Q: What is the target, and where is its site?

A: It is a bacterial PilZ domain-containing protein. The site is a largely hydrophobic face of β-strands and adjoining loops, with charged residues around it.

Q: The target sequence is MKHPNGKGSNDRRKFPRVAVVSDIVEPIVLRYAQDKNSKSEFIPKHLQAQPAVLMNLSAGGMQLITFLAPPHAKIFKMTLTIPGLDRVPVQGRVVRVSKKGETYVVGIEFTKIAMKYQKRITQMAHDDVDCNTRLSLGLPEACVPDCSFHALCTKPQKAPHWPRKG

The starting minibinder is MTRIIADGYRYTRVPIGDYRIIPVYEGDVPVAVFVLEVDARGRVRPRPRARQASPDSMTPAEFERAYREAVADVRAEVRAR

A model of the two together, with the target as the first chain:
């Protein structure tokens, strides 16, 4: 059969099943936690933290722009802090590294993240999509007070502020 | 404008057209300048670029020059459109 079994064309389960927070440009610090159970995983001091930019985020992973290429497939621990997510411990694995000039675009798959943070990120992604839907419909009150994406939002239609729970 | 990312890191975000220029500091030491192009919804376009300080750090004068050059380059690109 010269029908390549629709390898690329029939792999439809890849579209679009993961809610992704993608309306962001958020500087972060990629901070490696030292694993006390793995003495061979020593990270030099100048590599213990580096600035990066978070480009998208889902319950299953994230995509970053970094200055240094982490080893592919290496599992490491880090803490994610962005507006709306305070000091979230994650364990991740580098699944993709692509050099772009003086930087790298890095895909990270989460191997460990607490369920409460998975739920929070999923809700942020859903609220971002709902906001975009309301905007596409021309609704004048697209920004709603219970939006979990609000702390990250940079859209021009963003309401000035909502009370924060601290 | 200035936002604290984590212990000792801070940044600002300077919009110029579809670009965001993001100088980053560790304390008072400049460590990076990101130059990112975003779409109308604020997402980074597929081919981002950035400039990093040297492996250790830049002097304040070197950083200021790199930052001014990044701003000038971005403004020229915006005008060429």
């Amino acid at each position: 059969m010269k029908h390549p079994n629709g390898k690329g064309s029939n792999d439809r389960r890849k579209f679009p099943r993961v809610a992704v927070v993608s309306d962001i440009v958020e500087p972060i610090v990629l901070r490696y936690a030292q694993d006390k159970n793995s003495k061979s995983e020593f990270i030099p001091k100048h590599l213990q933290a580096q600035p990066a930019v978070l480009m998208n985020l889902s319950a299953g992973g994230m995509q970053l722009i970094t200055f240094l290429a982490p080893p592919h497939a290496k599992i490491f621990k880090m803490t994610l802090t962005i507006p709306g997510l305070d000091r979230v411990p994650v364990q991740g694995r580098v699944v993709r590294v692509s050099k772009k000039g003086e930087t790298y675009v890095v895909g990270i798959e989460f191997t460990k993240i607490a369920m409460k943070y998975q739920k929070r990120i999923t809700q942020m992604a859903h609220d971002d999509v709902d906001c975009n839907t309301r905007l596409s419909l021309g609704l004048p009150e697209a920004c709603v007070p219970d939006c979990s994406f609000h702390a990250l939002c940079t859209k021009p239609q963003k309401a000035p502020h909502w009370p924060r729970k601290g | 404008m200035t936002r604290i990312i984590a212990d000792g890191y801070r940044y600002t975000r300077v919009p110029i057209g579809d670009y965001r220029i993001i100088p980053v500091y560790e304390g008072d030491v400049p460590v990076a300048v990101f130059v990112l192009e975003v779409d109308a919804r604020g997402r980074v376009r597929p081919r981002p670029r950035a400039r990093q300080a040297s492996p250790d750090s830049m002097t304040p004068a070197e950083f200021e020059r790199a930052y001014r050059e990044a701003v000038a380059d971005v403004r020229a690109e915006v005008r060429a459109r």

How do they meet?

A: The binder's sheet covers target Pro27, Val29, Pro51, Val53 and Phe67, while its arginines pair with target Asp23 and Glu26. Every structure and outcome here is a prediction, with no measured affinity behind it. Each variant is built on and compared with the incumbent, the best design so far.

Q: Binder Arg41 forms a salt bridge with target Asp23. What does Arg41 to Gln do?

A: The calculation has no preference, so the incumbent stays. Gln41 finds no steady partner, while binder Glu26 pairs with target Lys45. The original bridge seems dispensable.

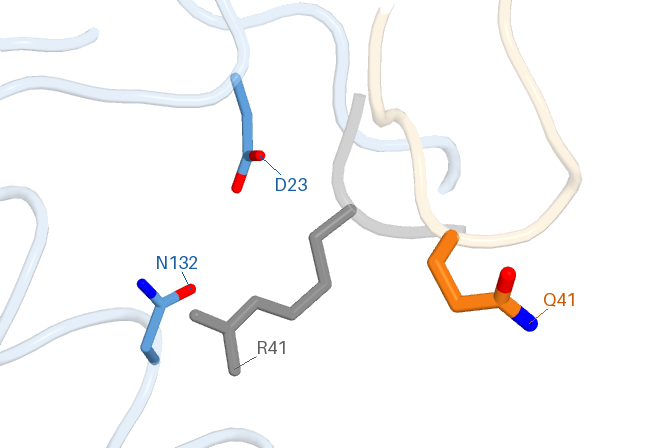
Arg41 to Gln near target Asp23 and Asn132, with the old side chain gray, the new one orange and target residues blue. Throughout, dashed lines are the polar contacts of just the one model drawn; the text follows the consensus of the predictions, so the two can differ.

Q: What about Ile22 to Leu, Leu36 to Asn, Arg43 to Phe and Arg47 to Leu together? Ile22 touches target Pro27, Leu36 target Val53 and Arg43 target Asp23; Arg47 has no steady contact.

A: The variant is disfavored and dropped. It has no reliable placement. Losing hydrophobic packing and a salt bridge could both matter, but the substitutions cannot be separated.

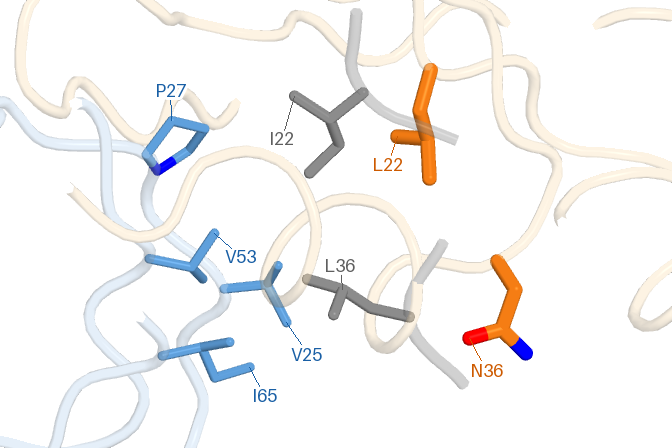
Leu36 to Asn and Ile22 to Leu, overlaid on the earlier pose, with target Val25, Pro27, Val53 and Ile65.

Q: Binder Ala32 rests against target Phe67. How does Ala32 to Val fare?

A: The calculation favors it, making it the incumbent. Val32 keeps that contact, and binder Val31 now meets target Pro51. Valine suits a strand and probably fills the space beside the ring better.

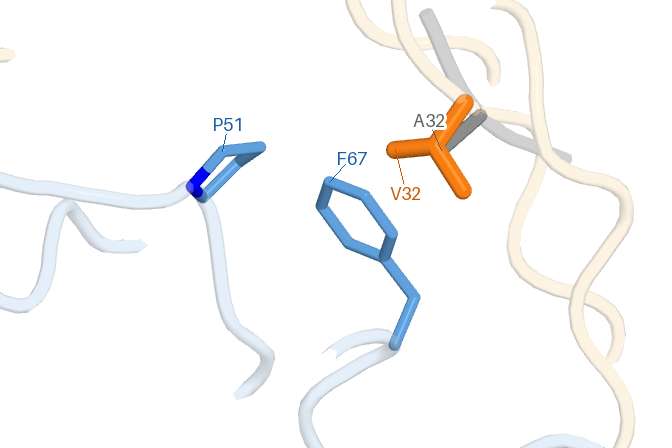
Ala32 to Val, with target Pro51 and Phe67.

Q: Take Ala6 to Gly, Asp7 to Met, Leu36 to Lys and Ala50 to Ile. On the target, Ala6 grazes Val29, Asp7 pairs with Arg31, Leu36 contacts Val53, and Ala50 brushes Phe67, Glu102 and Thr103.

A: This set is strongly disfavored and discarded. No dependable pose emerges. Possible causes include the lost salt bridge and a charge facing target Val53, but neither is isolated.

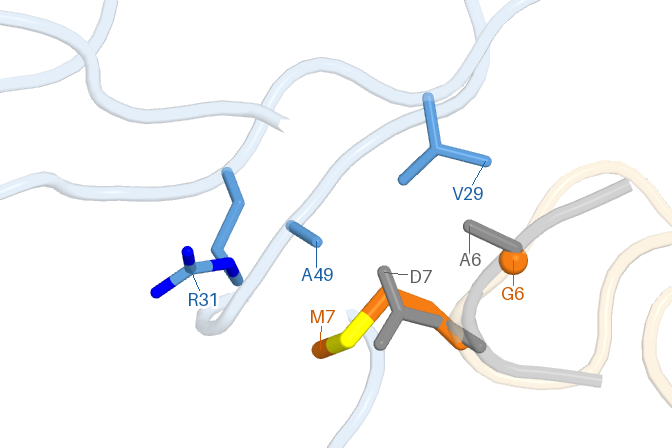
Asp7 to Met and Ala6 to Gly, with target Val29, Arg31 and Ala49.

Q: Binder Arg3 only skims target Pro83. What follows from Arg3 to Glu?

A: The result is essentially level, and the incumbent stands. Glu3 has no steady contact. Binder Ile4 replaces Ile22 against target Pro27, and binder Tyr11 gains target Pro51 and a hydrogen bond to the Ile28 backbone. Charge at this peripheral position apparently matters little.

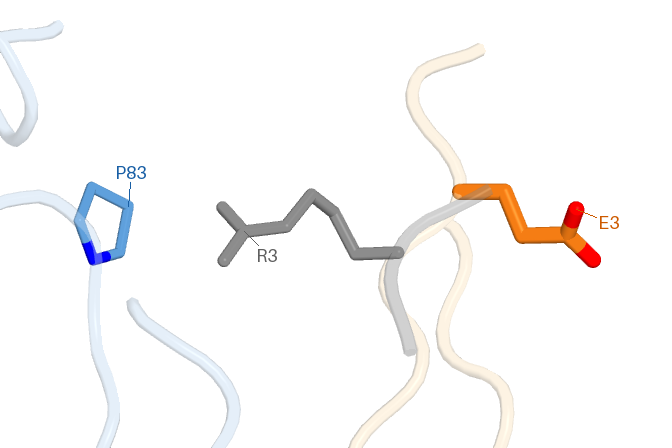
Arg3 to Glu, with target Pro83.

Q: And Arg3 to Leu, Ile22 to Glu, Glu26 to Gln and Ala50 to Met? Those residues respectively skim target Pro83, touch target Pro27, pair with target Lys45 and brush the target around Glu102.

A: The calculation strongly disfavors the combination, which is set aside. Its position on the target is uncertain. Charge beside target Pro27 or bulk at binder position 50 might contribute.

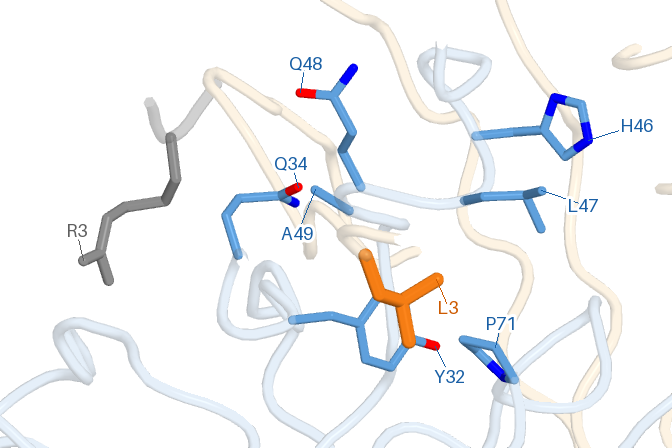
Arg3 to Leu, overlaid on the earlier pose, with target residues including Tyr32, His46 and Pro71.

Q: Binder Pro48 lies against target Ile65, and its backbone hydrogen-bonds to target Thr103. What about Pro48 to Arg?

A: It is disfavored, leaving the incumbent in place. Arg48 merely grazes target Gly101 and Glu102, although binder Pro46 and Pro55 gain target Lys100 and His46 respectively. Proline's compact, rigid ring probably holds this loop against the hydrophobic surface.

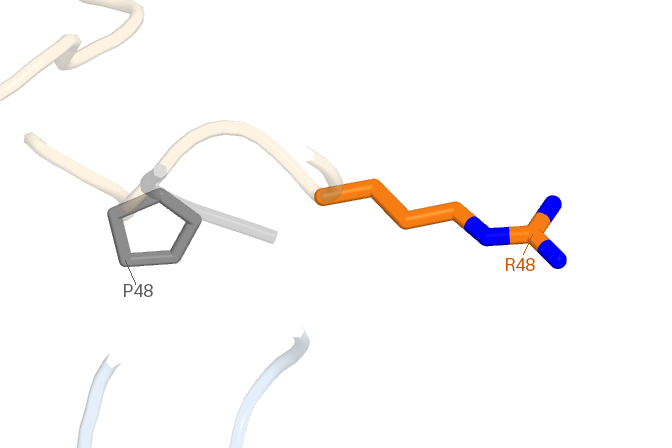
Pro48 to Arg, with the old binder overlaid on the new pose and no target residue near enough to draw.

Q: Suppose Leu36, which contacts target Val53, changes alone: Leu36 to His.

A: That is heavily disfavored and rejected, with no reliable pose. This patch seems to need a nonpolar partner, which also fits the earlier variants carrying Asn or Lys here.

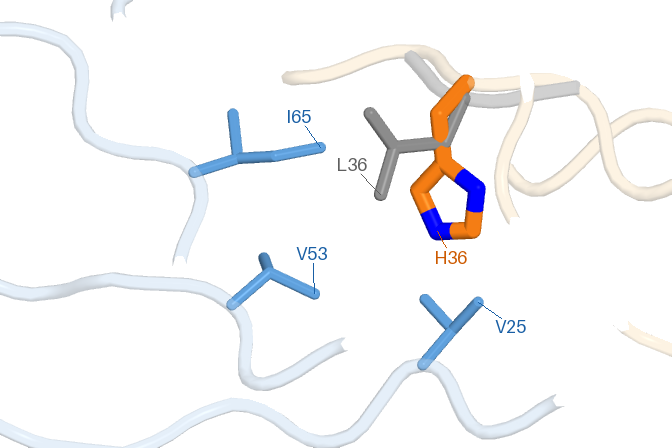
Leu36 to His, overlaid on the earlier pose, with target Val25, Val53 and Ile65.

Q: Binder Val24 touches target Pro51, and binder Gln52 target Phe67. What do Val24 to Ile and Gln52 to Tyr give?

A: A variant favored by the calculation, and the new incumbent. Both contacts persist, and binder Ala50 gains a backbone hydrogen bond to target Glu102. Larger hydrophobic surfaces plausibly cover the target's rings better, though neither substitution can take the credit alone.

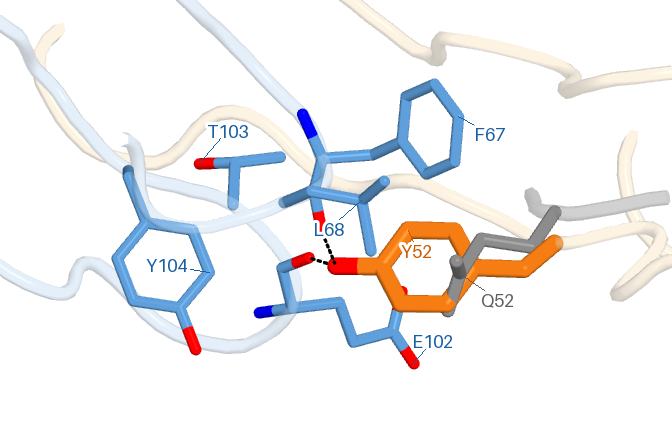
Gln52 to Tyr, with target Phe67, Leu68, Glu102, Thr103 and Tyr104.

Q: With Ala50 now bonded to target Glu102, what does Ala50 to Asn do?

A: The calculation disfavors it sharply, so alanine stays. Asn50 leans on target Thr103 instead, while binder Ile5 loses target Pro27 and binder Phe34 loses target Ala52 and Ile65. Space here is probably tight, consistent with the earlier Ile and Met variants.

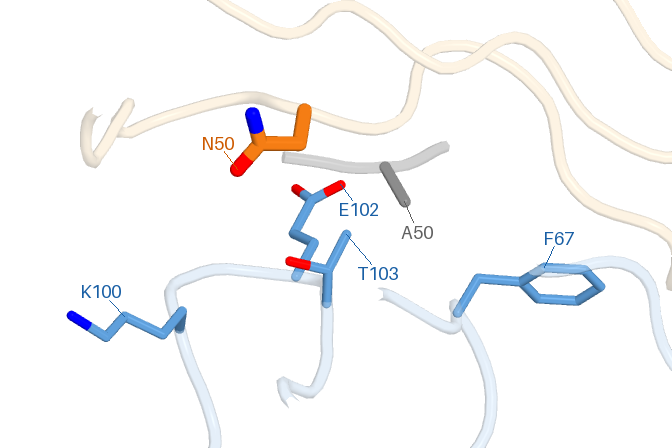
Ala50 to Asn, with target Phe67, Lys100, Glu102 and Thr103.

Q: Binder Arg49 lightly touches target Glu102 and Thr103. How about Arg49 to Asn?

A: It is disfavored and not kept. Asn49 has no steady partner. Binder Val44 and Pro46 gain packing, but binder Arg43, Pro48 and Ala50 lose their links to target Asp23, Ile65 and Glu102 respectively. Arginine may help position this stretch.

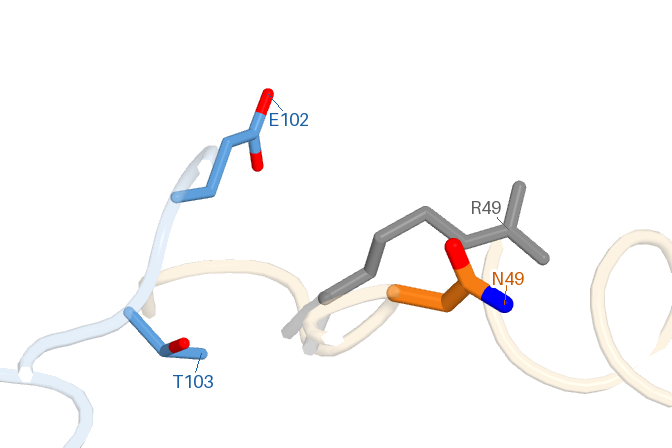
Arg49 to Asn, with target Glu102 and Thr103.

Q: Consider Tyr11 to Trp with Pro48 to Ser. Tyr11 covers target Pro27, and Pro48 target Ile65 and Thr103.

A: The incumbent holds, as the pair is disfavored. Trp11 retains its contact, but Ser48 only brushes target Lys100, and binder Arg43 loses its salt bridge. Removing proline is a plausible cause, given the Arg48 variant, though tryptophan may contribute.

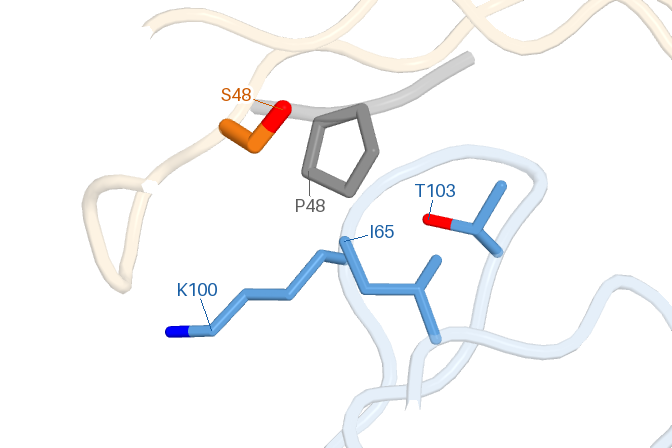
Pro48 to Ser, with target Ile65, Lys100 and Thr103.

Q: Binder Tyr9 packs against target Val29 and Pro51. What happens with Tyr9 to Gln?

A: It is strongly disfavored, and tyrosine remains. Gln9 scarcely reaches target Val29, the pose moves, and binder Ile5 loses target Pro27, Ile28 and Val29. The aromatic ring likely anchors this edge of the sheet.

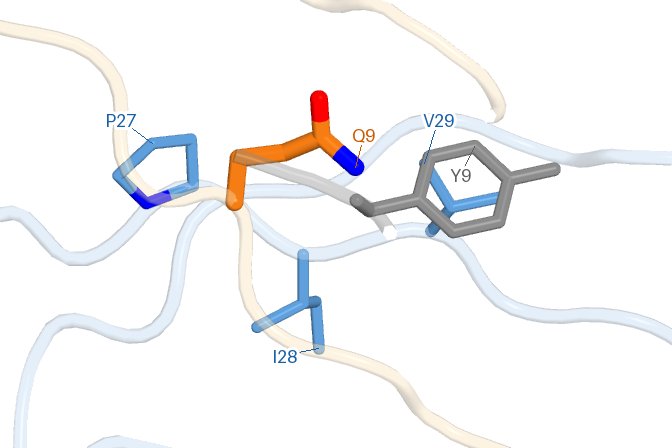
Tyr9 to Gln, with the old binder overlaid on the new pose and target Pro27, Ile28 and Val29.

Q: What of Tyr11 to Ile with Phe34 to Val? Tyr11 covers target Pro27, while Phe34 spans target Ala52, Val53, Ile65, Thr66, Phe67 and Thr103.

A: Strongly disfavored by the calculation, this variant is also dropped. No trustworthy pose remains. Smaller branched side chains probably cannot cover what the rings did, but their separate effects are unknown.

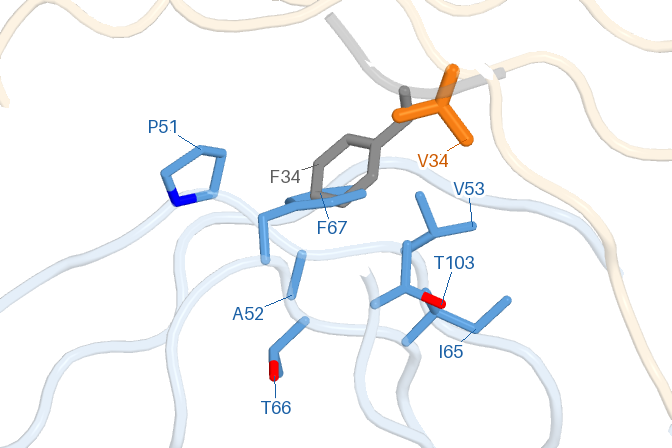
Phe34 to Val, with target Pro51, Ala52, Val53, Ile65, Thr66, Phe67 and Thr103.

Q: Take Ile4 to Pro, Pro46 to Gly, Arg47 to Asp and Ala53 to Leu. Pro46 grazes target Lys100; the others have no steady contact.

A: The calculation favors this set, which becomes the incumbent. Asp47 packs against target Lys100, the other new residues have no steady contact, and binder Ile22 leaves target Pro27. A negative charge near lysine may help, but no salt bridge is predicted and the cause remains unresolved.

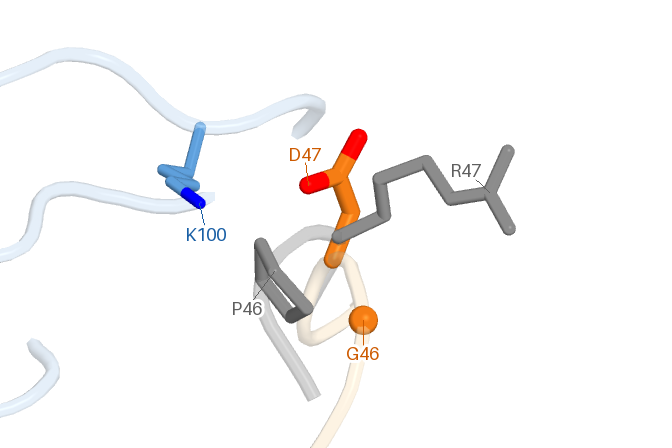
Arg47 to Asp and Pro46 to Gly, with target Lys100.

Q: Binder Ala40 has no steady target contact. What does Ala40 to Glu change?

A: The calculation is indifferent, so the incumbent is retained. Glu40 brushes target Pro156, binder Arg41 meets target Asn132, and binder Arg51 pairs with target Glu102. These peripheral contacts apparently add little.

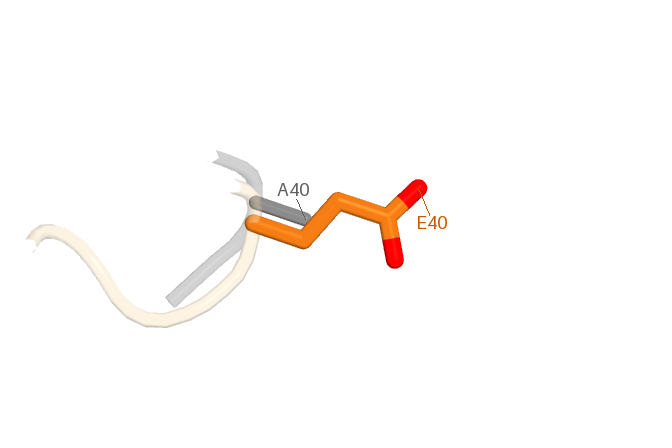
Ala40 to Glu, with no target residue near enough to draw.

Q: Which design is best overall?

A: The one carrying Ile4 to Pro, Val24 to Ile, Ala32 to Val, Pro46 to Gly, Arg47 to Asp, Gln52 to Tyr and Ala53 to Leu. It is strongly favored over the start, with a confidently predicted interface.

Its sequence is MTRPIADGYRYTRVPIGDYRIIPIYEGDVPVVVFVLEVDARGRVRGDPRARYLSPDSMTPAEFERAYREAVADVRAEVRAR

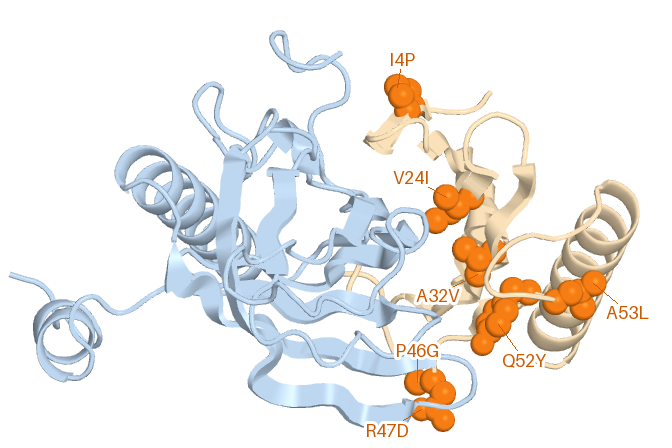
The final complex, with the target pale blue, the binder pale orange and side chains that differ from the start as orange spheres.

Q: What does this target want from a binder?

A: The predictions favor broad hydrophobic coverage. Binder Ile5 and aromatic Tyr9 and Tyr11 cover target Pro27 through Val29. Binder Phe34 spans the center, Leu36 meets target Val53, Ile24 meets target Pro51, and Val32 and Tyr52 meet target Phe67.

They also favor rigid Pro48 against target Ile65, Arg49 beside it, and small Ala50 with its backbone bonded to target Glu102. Binder Asp7 and Arg13 keep salt bridges to target Arg31 and Glu26, though neither is tested alone.

The predictions argue against polar replacements at binder positions 9 and 36, shrinking the rings at 11 and 34 together, replacing Pro48 and enlarging Ala50. Charge changes at binder positions 3, 40 and 41 make little predicted difference.